A Nanobody Against a CheY-like Receiver Domain, Swap by Swap

The target is a CheY-like receiver domain-containing protein from Shewanella.

Target sequence: MRILIADDDPVGIEVNKRLIYSYVNFNSINNAYIKTVSNGYEAVDSFRESLIAREPFDLIMLDRGMPCFNGEYALNKIRQLEQRSNYRVKPCHIIIVTSRSPSGDILTISNHCDSYLLKPISVPAIYKILANQTE

Starting nanobody: QVQLVESGGGLVQVGGSLRLSCVVSGSIDDDYVMGWYRQAPGKRREMVADILTSGSAGYAGSVKGRFTISRDNAKKTSYLQMNNVKPEDTGVYYCRLLGELSYWGQGTQVTVSS

Predicted starting complex, target first:
Amino acid sequence: MRILIADDDPVGIEVNKRLIYSYVNFNSINNAYIKTVSNGYEAVDSFRESLIAREPFDLIMLDRGMPCFNGEYALNKIRQLEQRSNYRVKPCHIIIVTSRSPSGDILTISNHCDSYLLKPISVPAIYKILANQTE
Amino acid sequence: QVQLVESGGGLVQVGGSLRLSCVVSGSIDDDYVMGWYRQAPGKRREMVADILTSGSAGYAGSVKGRFTISRDNAKKTSYLQMNNVKPEDTGVYYCRLLGELSYWGQGTQVTVSS
């Protein structure tokens, strides 16, 4: 199971990693891989590299509020890369994580993502997502 | 298990009105997006409207001003009020819940006749 976490807040990254490792350890999952990045550009670049290597991510967690290259930017670019790939890739599960639900371009987020979670992320919510990936 | 059940589809005359409902059952987090999508024969499924738990709503340009999405959080229900319907509104309408996972209803047919 290959996971990408994009969050500009080191505390946010550590919290999300602990949640995932707790699930992985509890279910005795082997070969879990977590890559972390701090902005949307790095997330897109890491995703592109994963397609080239033919080791695509199964799950991507994107913080919405990253500066400059935010989660919405990354979401749109990653979906574009999936559509244009010559390699048949199962669409990755993209989680948008946010601390608030402000009004805005809601259609952009909901149309492209698979999960929409408020911080702090609950253990049952992340468990449902991870269980869905291993079935 | 989370399940979505749509209702309210049917035949409606051009310029008429129709109200779709979607009831959610099962255990979910308290904050989720409800949405309506539609698919015409031979076309890709397109987003129509969505609404946050807060009541903040968004619409596709083709339906803005004619359709209204609303929700009753206590009943876990979303509504799509379709007014001044046009032939291009014909299709299968799907309810979507977006939270920890994405869940879809089975769809309900709306047919607009002249």
């Amino acid at each position: 199971m290959r996971i990408l976490i994009a969050d500009d807040d080191p505390v946010g990254i550590e919290v999300n990693k602990r949640l995932i490792y707790s699930y992985v350890n509890f279910n005795s999952i082997n070969n879990a891989y977590i890559k972390t990045v701090s902005n949307g550009y790095e997330a897109v670049d890491s995703f592109r590299e994963s397609l080239i290597a033919r080791e695509p991510f199964d799950l991507i967690m994107l913080d919405r509020g990253m500066p400059c290259f935010n989660g919405e930017y990354a979401l749109n670019k990653i979906r574009q890369l999936e559509q244009r790939s010559n390699y048949r890739v199962k669409p990755c599960h993209i989680i948008i994580v946010t601390s608030r639900s402000p009004s805005g371009d809601i259609l952009t987020i909901s149309n492209h993502c698979d999960s929409y979670l408020l911080k702090p992320i609950s253990v049952p919510a992340i468990y449902k997502i991870l269980a869905n990936q291993t079935e | 298990q989370v399940q979505l059940v749509e209702s309210g589809g049917g035949l409606v005359q051009v310029g008429g009105s129709l109200r779709l409902s979607c009831v959610v059952s099962g255990s979910i987090d308290d904050d989720y997006v409800m949405g309506w999508y539609r698919q015409a024969p031979g076309k890709r499924r397109e987003m129509v409207a969505d609404i946050l738990t807060s009541g903040s709503a968004g619409y596709a340009g083709s339906v803005k001003g004619r359709f209204t999405i609303s929700r009753d959080n206590a009943k876990k229900t979303s509504y799509l009020q379709m007014n001044n319907v046009k032939p291009e509104d014909t299709g299968v309408y799907y309810c979507r819940l977006l939270g920890e996972l994405s869940y879809w209803g089975q769809g309900t047919q709306v047919t607009v006749s002249s």

Every structure here is computed, and every change in binding is a prediction, not a measurement.

1. The starting nanobody is the first working design, and residues are numbered sequentially along each chain. The first swap is L101Q, in CDR3, the third of the binder's variable loops. The model cannot place the starting binder on the target with any confidence, so no contact can be assigned to L101. Variant L101Q: a predicted loss of affinity. Q101 has no dependable placement either, so the contacts cannot explain the result. One possibility is that a polar amide is a poor substitute for a greasy leucine here. The working design stays as it was.

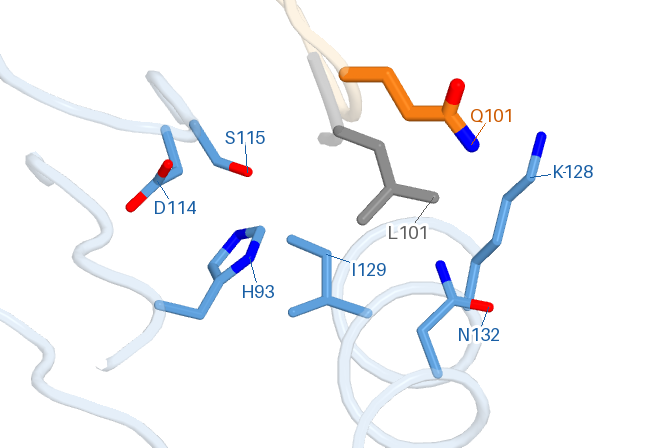
L101Q, with the old side chain in gray, the new one in orange and target residues, including K128, I129 and N132, in blue. Only one of the repeated predictions is pictured each time, with dashes for its possible hydrogen bonds; the description keeps to bonds found in a majority of the models.

2. Two swaps come together: V33Y in CDR1 and S102A in CDR3. Neither V33 nor S102 has a reliable contact to report, because the working design still lacks a trustworthy pose. If V33Y/S102A goes ahead, the working design is predicted to remain the better binder of the target. The variant's own pose is just as uncertain. V33Y adds bulk and an aromatic ring, while S102A removes a hydroxyl, and nothing here shows which of the two matters. Neither is kept.

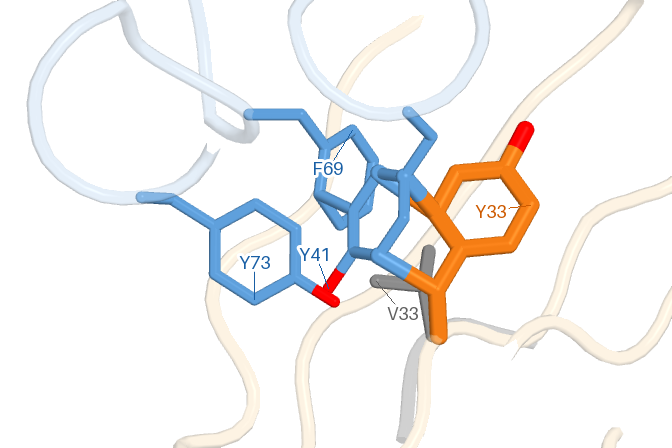
V33Y, with the old binder laid onto the variant's pose, near target residues Y41, F69 and Y73.

3. The swap is D29E, in CDR1. It keeps the negative charge and lengthens the side chain. As before, D29 has no contact that can be trusted. Evaluated against the working design, D29E is predicted to bind more strongly. E29 now lightly touches the target's K128. The contact is slight, but an acid near a lysine is a favorable pairing, and the extra length may help it get there. D29E becomes the working design.

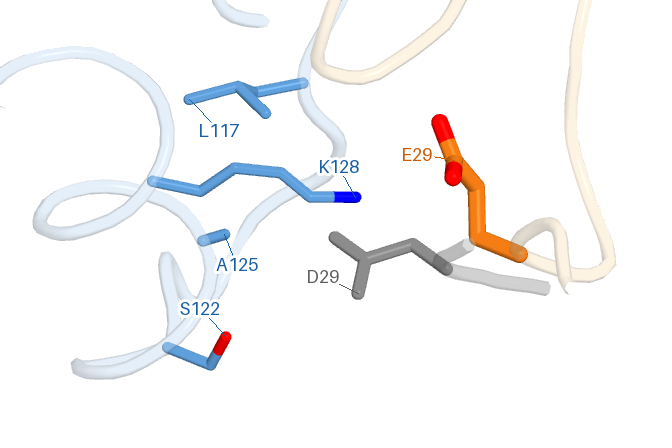
D29E, shown with target residues L117, S122, A125 and K128.

4. Two CDR2 swaps are made at once: L52I and Y59F. In the working design, L52 packs against P102 and I106 in a target loop, and Y59 only grazes L107. Predicted binding by the L52I/Y59F variant surpasses that of the working design. I52 keeps its packing on I106 but no longer shows any on P102, and F59 still just grazes L107. These contacts do not explain the gain, and the pair does not reveal which swap supplies it. Both are carried forward.

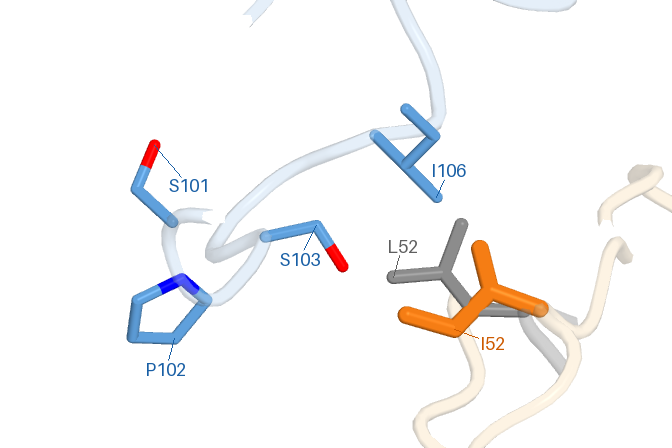
L52I, shown with target residues S101, P102, S103 and I106.

5. Position 101 returns with L101I. In the working design, which now has a usable pose, L101 packs against K128, I129 and N132 on a target helix. Variant L101I: a large predicted loss of affinity. The model no longer finds a dependable placement for the binder. Isoleucine is as greasy as leucine and about the same size, so hydrophobicity alone cannot be the requirement. The shape of the side chain probably counts too. L101 stays.

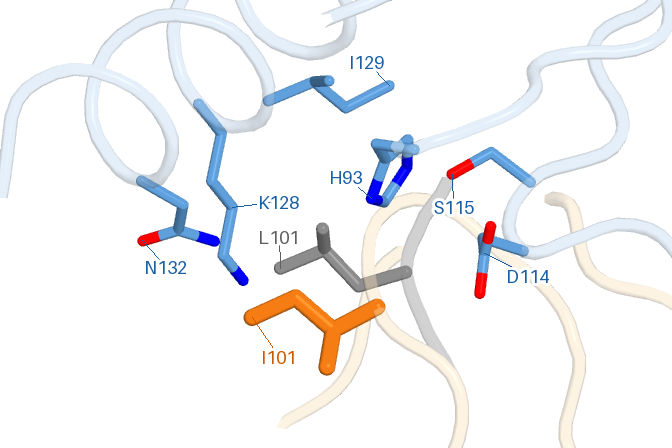
L101I, shown with target residues including K128, I129 and N132.

6. The paired swaps are I52D and F59Y, the second of which restores the starting residue. I52 packs on I106, and F59 makes faint contact with L107. If I52D/F59Y goes ahead, the working design is predicted to remain the better binder. D52 manages only a light touch on P102, and Y59 has no lasting contact with the target. A charged side chain is likely a poor partner for the greasy I106, though the share of the loss due to F59Y is unknown. Neither swap is kept.

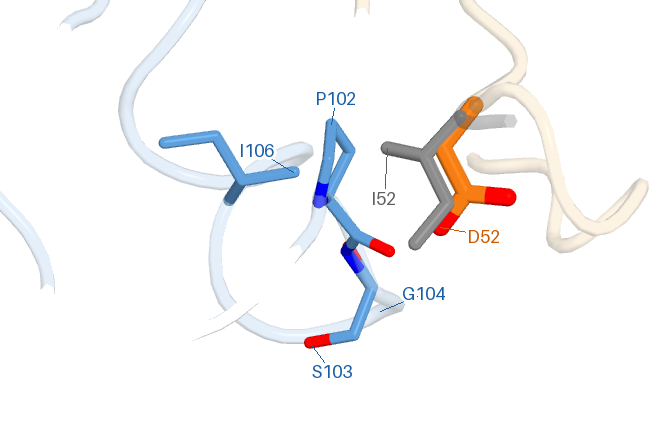
I52D, shown with target residues P102, S103, G104 and I106.

7. The swap is L101T, which replaces the leucine that packs on K128, I129 and N132 with a smaller, more polar residue. Evaluated against the working design, L101T is predicted to bind far more weakly. Its pose cannot be trusted, so no new contacts can be read. Threonine probably offers too little greasy surface to replace what leucine covers. L101 remains in place.

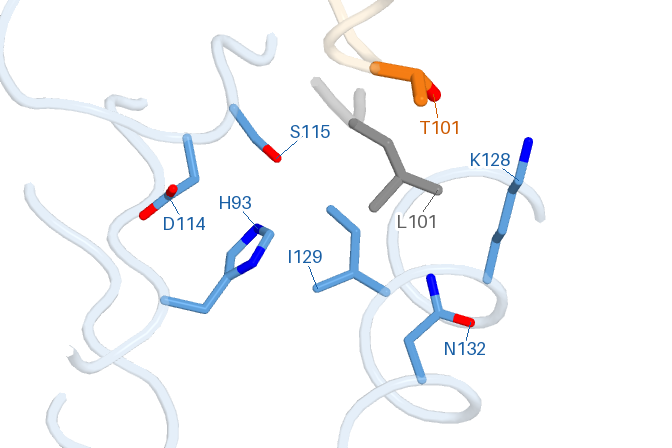
L101T, shown with target residues including K128, I129 and N132.

8. This variant joins G58L in CDR2 to E100D in CDR3. G58 just brushes L107. E100 does much more: its backbone hydrogen-bonds to S115, and its side chain packs on L117, A125 and K128 and forms a salt bridge with K128. Predicted binding by the G58L/E100D variant trails that of the working design by a wide margin. Neither new residue has a reliable placement. Aspartate keeps the charge but is shorter, so it may reach K128 less well. The added bulk of L58 could equally be at fault. Both swaps are dropped.

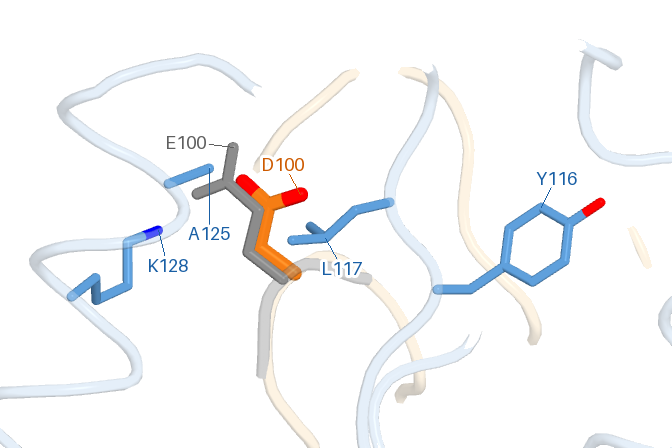
E100D, shown with target residues Y116, L117, A125 and K128.

9. The swap is R96T, in CDR3. The side chain of R96 hydrogen-bonds to the target's backbone at S110 and C113. Variant R96T: a large predicted loss of affinity. The model has no confidence in where this binder sits. Threonine can still form hydrogen bonds, but it is much shorter than arginine and uncharged, so it probably cannot span the same two partners. R96 is retained.

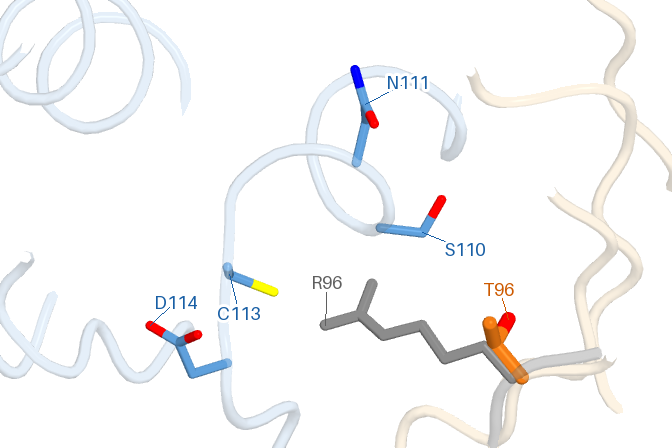
R96T, laid onto the earlier design's pose, with target residues S110, N111, C113 and D114.

10. The swap is I52V, which trims one carbon from the residue packing on I106. If I52V goes ahead, the working design is predicted to be outperformed as a binder of the target. V52 packs on both P102 and I106. Elsewhere, D31 gains a hydrogen bond to S101, Y37 gains one to N111, and S56 packs on G104. In exchange, Y37 loses its hydrogen bond to the backbone of S110, M47 its packing on S110, and E100 its packing on K128. Valine is still greasy but smaller, which may let the loop settle better. I52V becomes part of the working design.

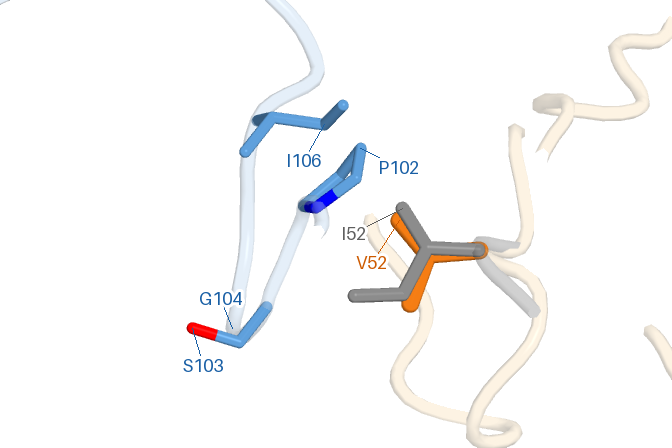
I52V, shown with target residues P102, S103, G104 and I106.

11. The swap is V52S. V52 packs on P102 and I106, and serine is smaller and carries a polar hydroxyl. Evaluated against the working design, V52S is predicted to bind far more weakly. No trustworthy pose remains. The likely reason is polarity: serine gives P102 and I106 little greasy surface to pack against. V52 stays.

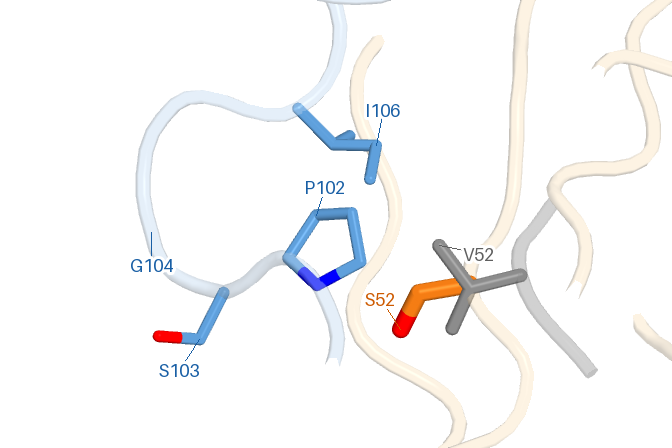
V52S, shown with target residues P102, S103, G104 and I106.

12. The swap is L101W, which puts a large aromatic side chain where leucine packs on K128, I129 and N132. Predicted binding by the L101W variant trails that of the working design by a wide margin. The binder's placement is again unreliable. Tryptophan has greasy surface to spare, so its size is the likelier problem. L101 is kept.

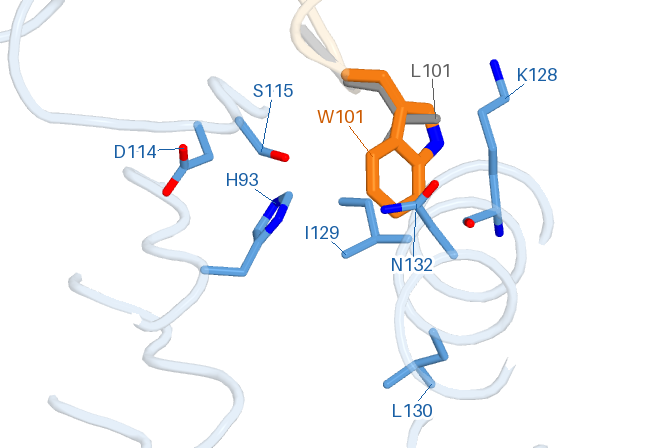
L101W, laid onto the earlier design's pose, with target residues including K128, I129 and N132.

13. Two neighbors in CDR2 change together: A57I and G58K. A57 lightly touches D105, and G58 does the same to D105 and L107. Variant A57I/G58K: a large predicted loss of affinity. Yet contacts are gained. K58 packs on L107 and its side chain hydrogen-bonds to that residue's backbone, I57 grazes L107, and V52 adds packing on S103 and L107. Lost are the hydrogen bonds from D31 to S101 and from Y37 to N111, and the packing of M47 on L107. The new contacts perhaps cost more than they return, but the pair does not show which swap is responsible. Neither is adopted.

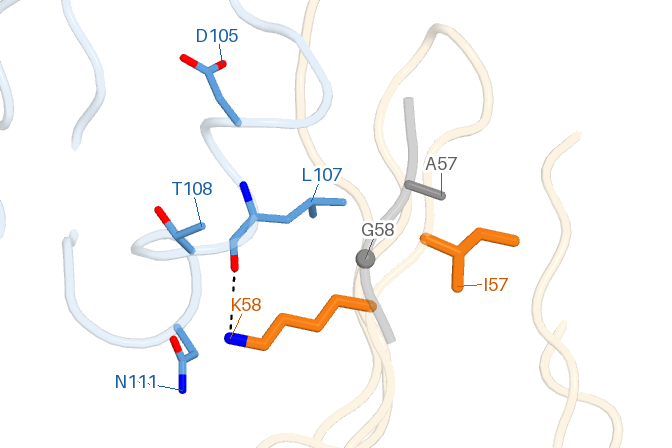
G58K and A57I, shown with target residues D105, L107, T108 and N111.

14. V52S comes back, now joined by G58K. V52 packs on P102 and I106, while G58 makes only faint contact with D105 and L107. If V52S/G58K goes ahead, the working design is predicted to remain much the better binder. Neither S52 nor K58 has a dependable placement. V52S alone already brought a large predicted loss, so the likely reading is that a lysine at 58 does not make up for the missing greasy side chain at 52. Both are set aside.

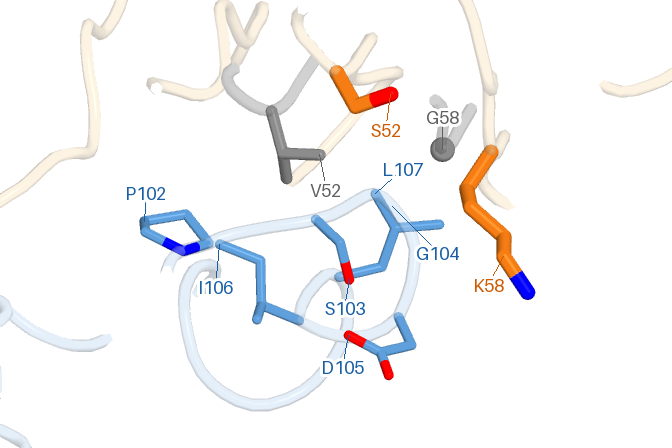
V52S and G58K, shown with target residues P102, S103, G104, D105, I106 and L107.

15. The pair is E29D, which restores the starting residue, and G58K. E29 lightly touches K128, and G58 lightly touches D105 and L107. Evaluated against the working design, E29D/G58K is predicted to bind far more weakly. D29 has no steady contact with the target. K58 again packs on L107 and hydrogen-bonds to its backbone, and V52 also packs there. The same three contacts vanish as with A57I/G58K: D31 to S101, Y37 to N111, and M47 on L107. G58K is common to both variants, so it is the likelier cause of that shift, though it was never tried alone. The working design is unchanged.

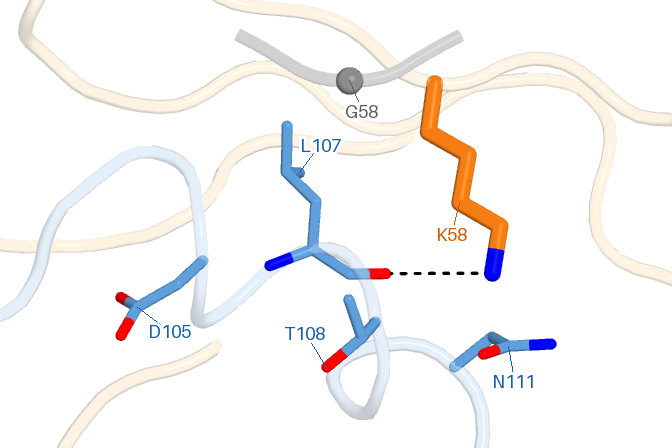
G58K, shown with target residues D105, L107, T108 and N111.

The best design overall is therefore the I52V variant. Relative to the starting nanobody it carries D29E, L52V and Y59F, and it is predicted to bind far more strongly, in a pose modelled with moderate confidence.

Final design: QVQLVESGGGLVQVGGSLRLSCVVSGSIEDDYVMGWYRQAPGKRREMVADIVTSGSAGFAGSVKGRFTISRDNAKKTSYLQMNNVKPEDTGVYYCRLLGELSYWGQGTQVTVSS

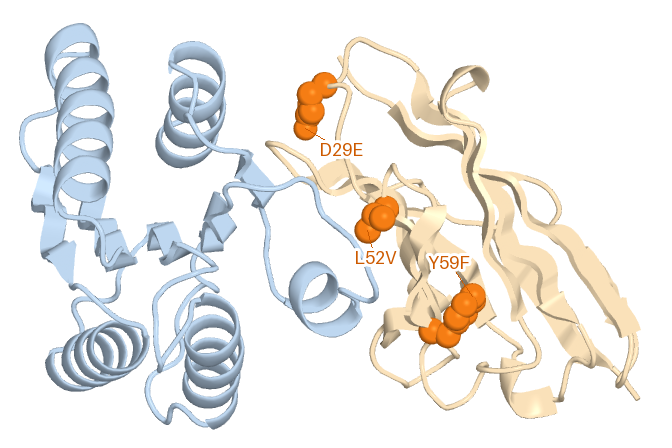
The whole final complex, with the target in pale blue, the binder in pale orange and the side chains that differ from the start as orange spheres.

What this target wants from a binder

The predictions favor a CDR3 that does most of the holding. Position 101 wants leucine: glutamine, isoleucine, threonine and tryptophan all fared worse, so the spot against K128, I129 and N132 appears to need a side chain that is greasy and also the right size and shape. Position 96 favors arginine, whose side chain hydrogen-bonds to the backbone of S110 and C113. Glutamate at 100 suits the lysine at K128, but the case against aspartate is weaker, since it was tried only alongside G58L. L98, packing on S110 through Y116, also looks important, though it was never varied.

In CDR2, position 52 favors a compact, greasy side chain against P102 and I106. Valine is predicted to do best, while serine and, in a pair, aspartate do worse. Position 58 is best left as glycine, with some doubt, because every replacement there came with a second swap. In CDR1, glutamate at 29 is predicted to improve on aspartate, probably through its reach toward K128.

What to avoid, then, is polarity or charge at 52, any of the tried substitutes for L101, and the loss of R96. New contacts are also no guarantee of a gain: K58 made several around L107, and both variants that showed them were still predicted to bind far more weakly.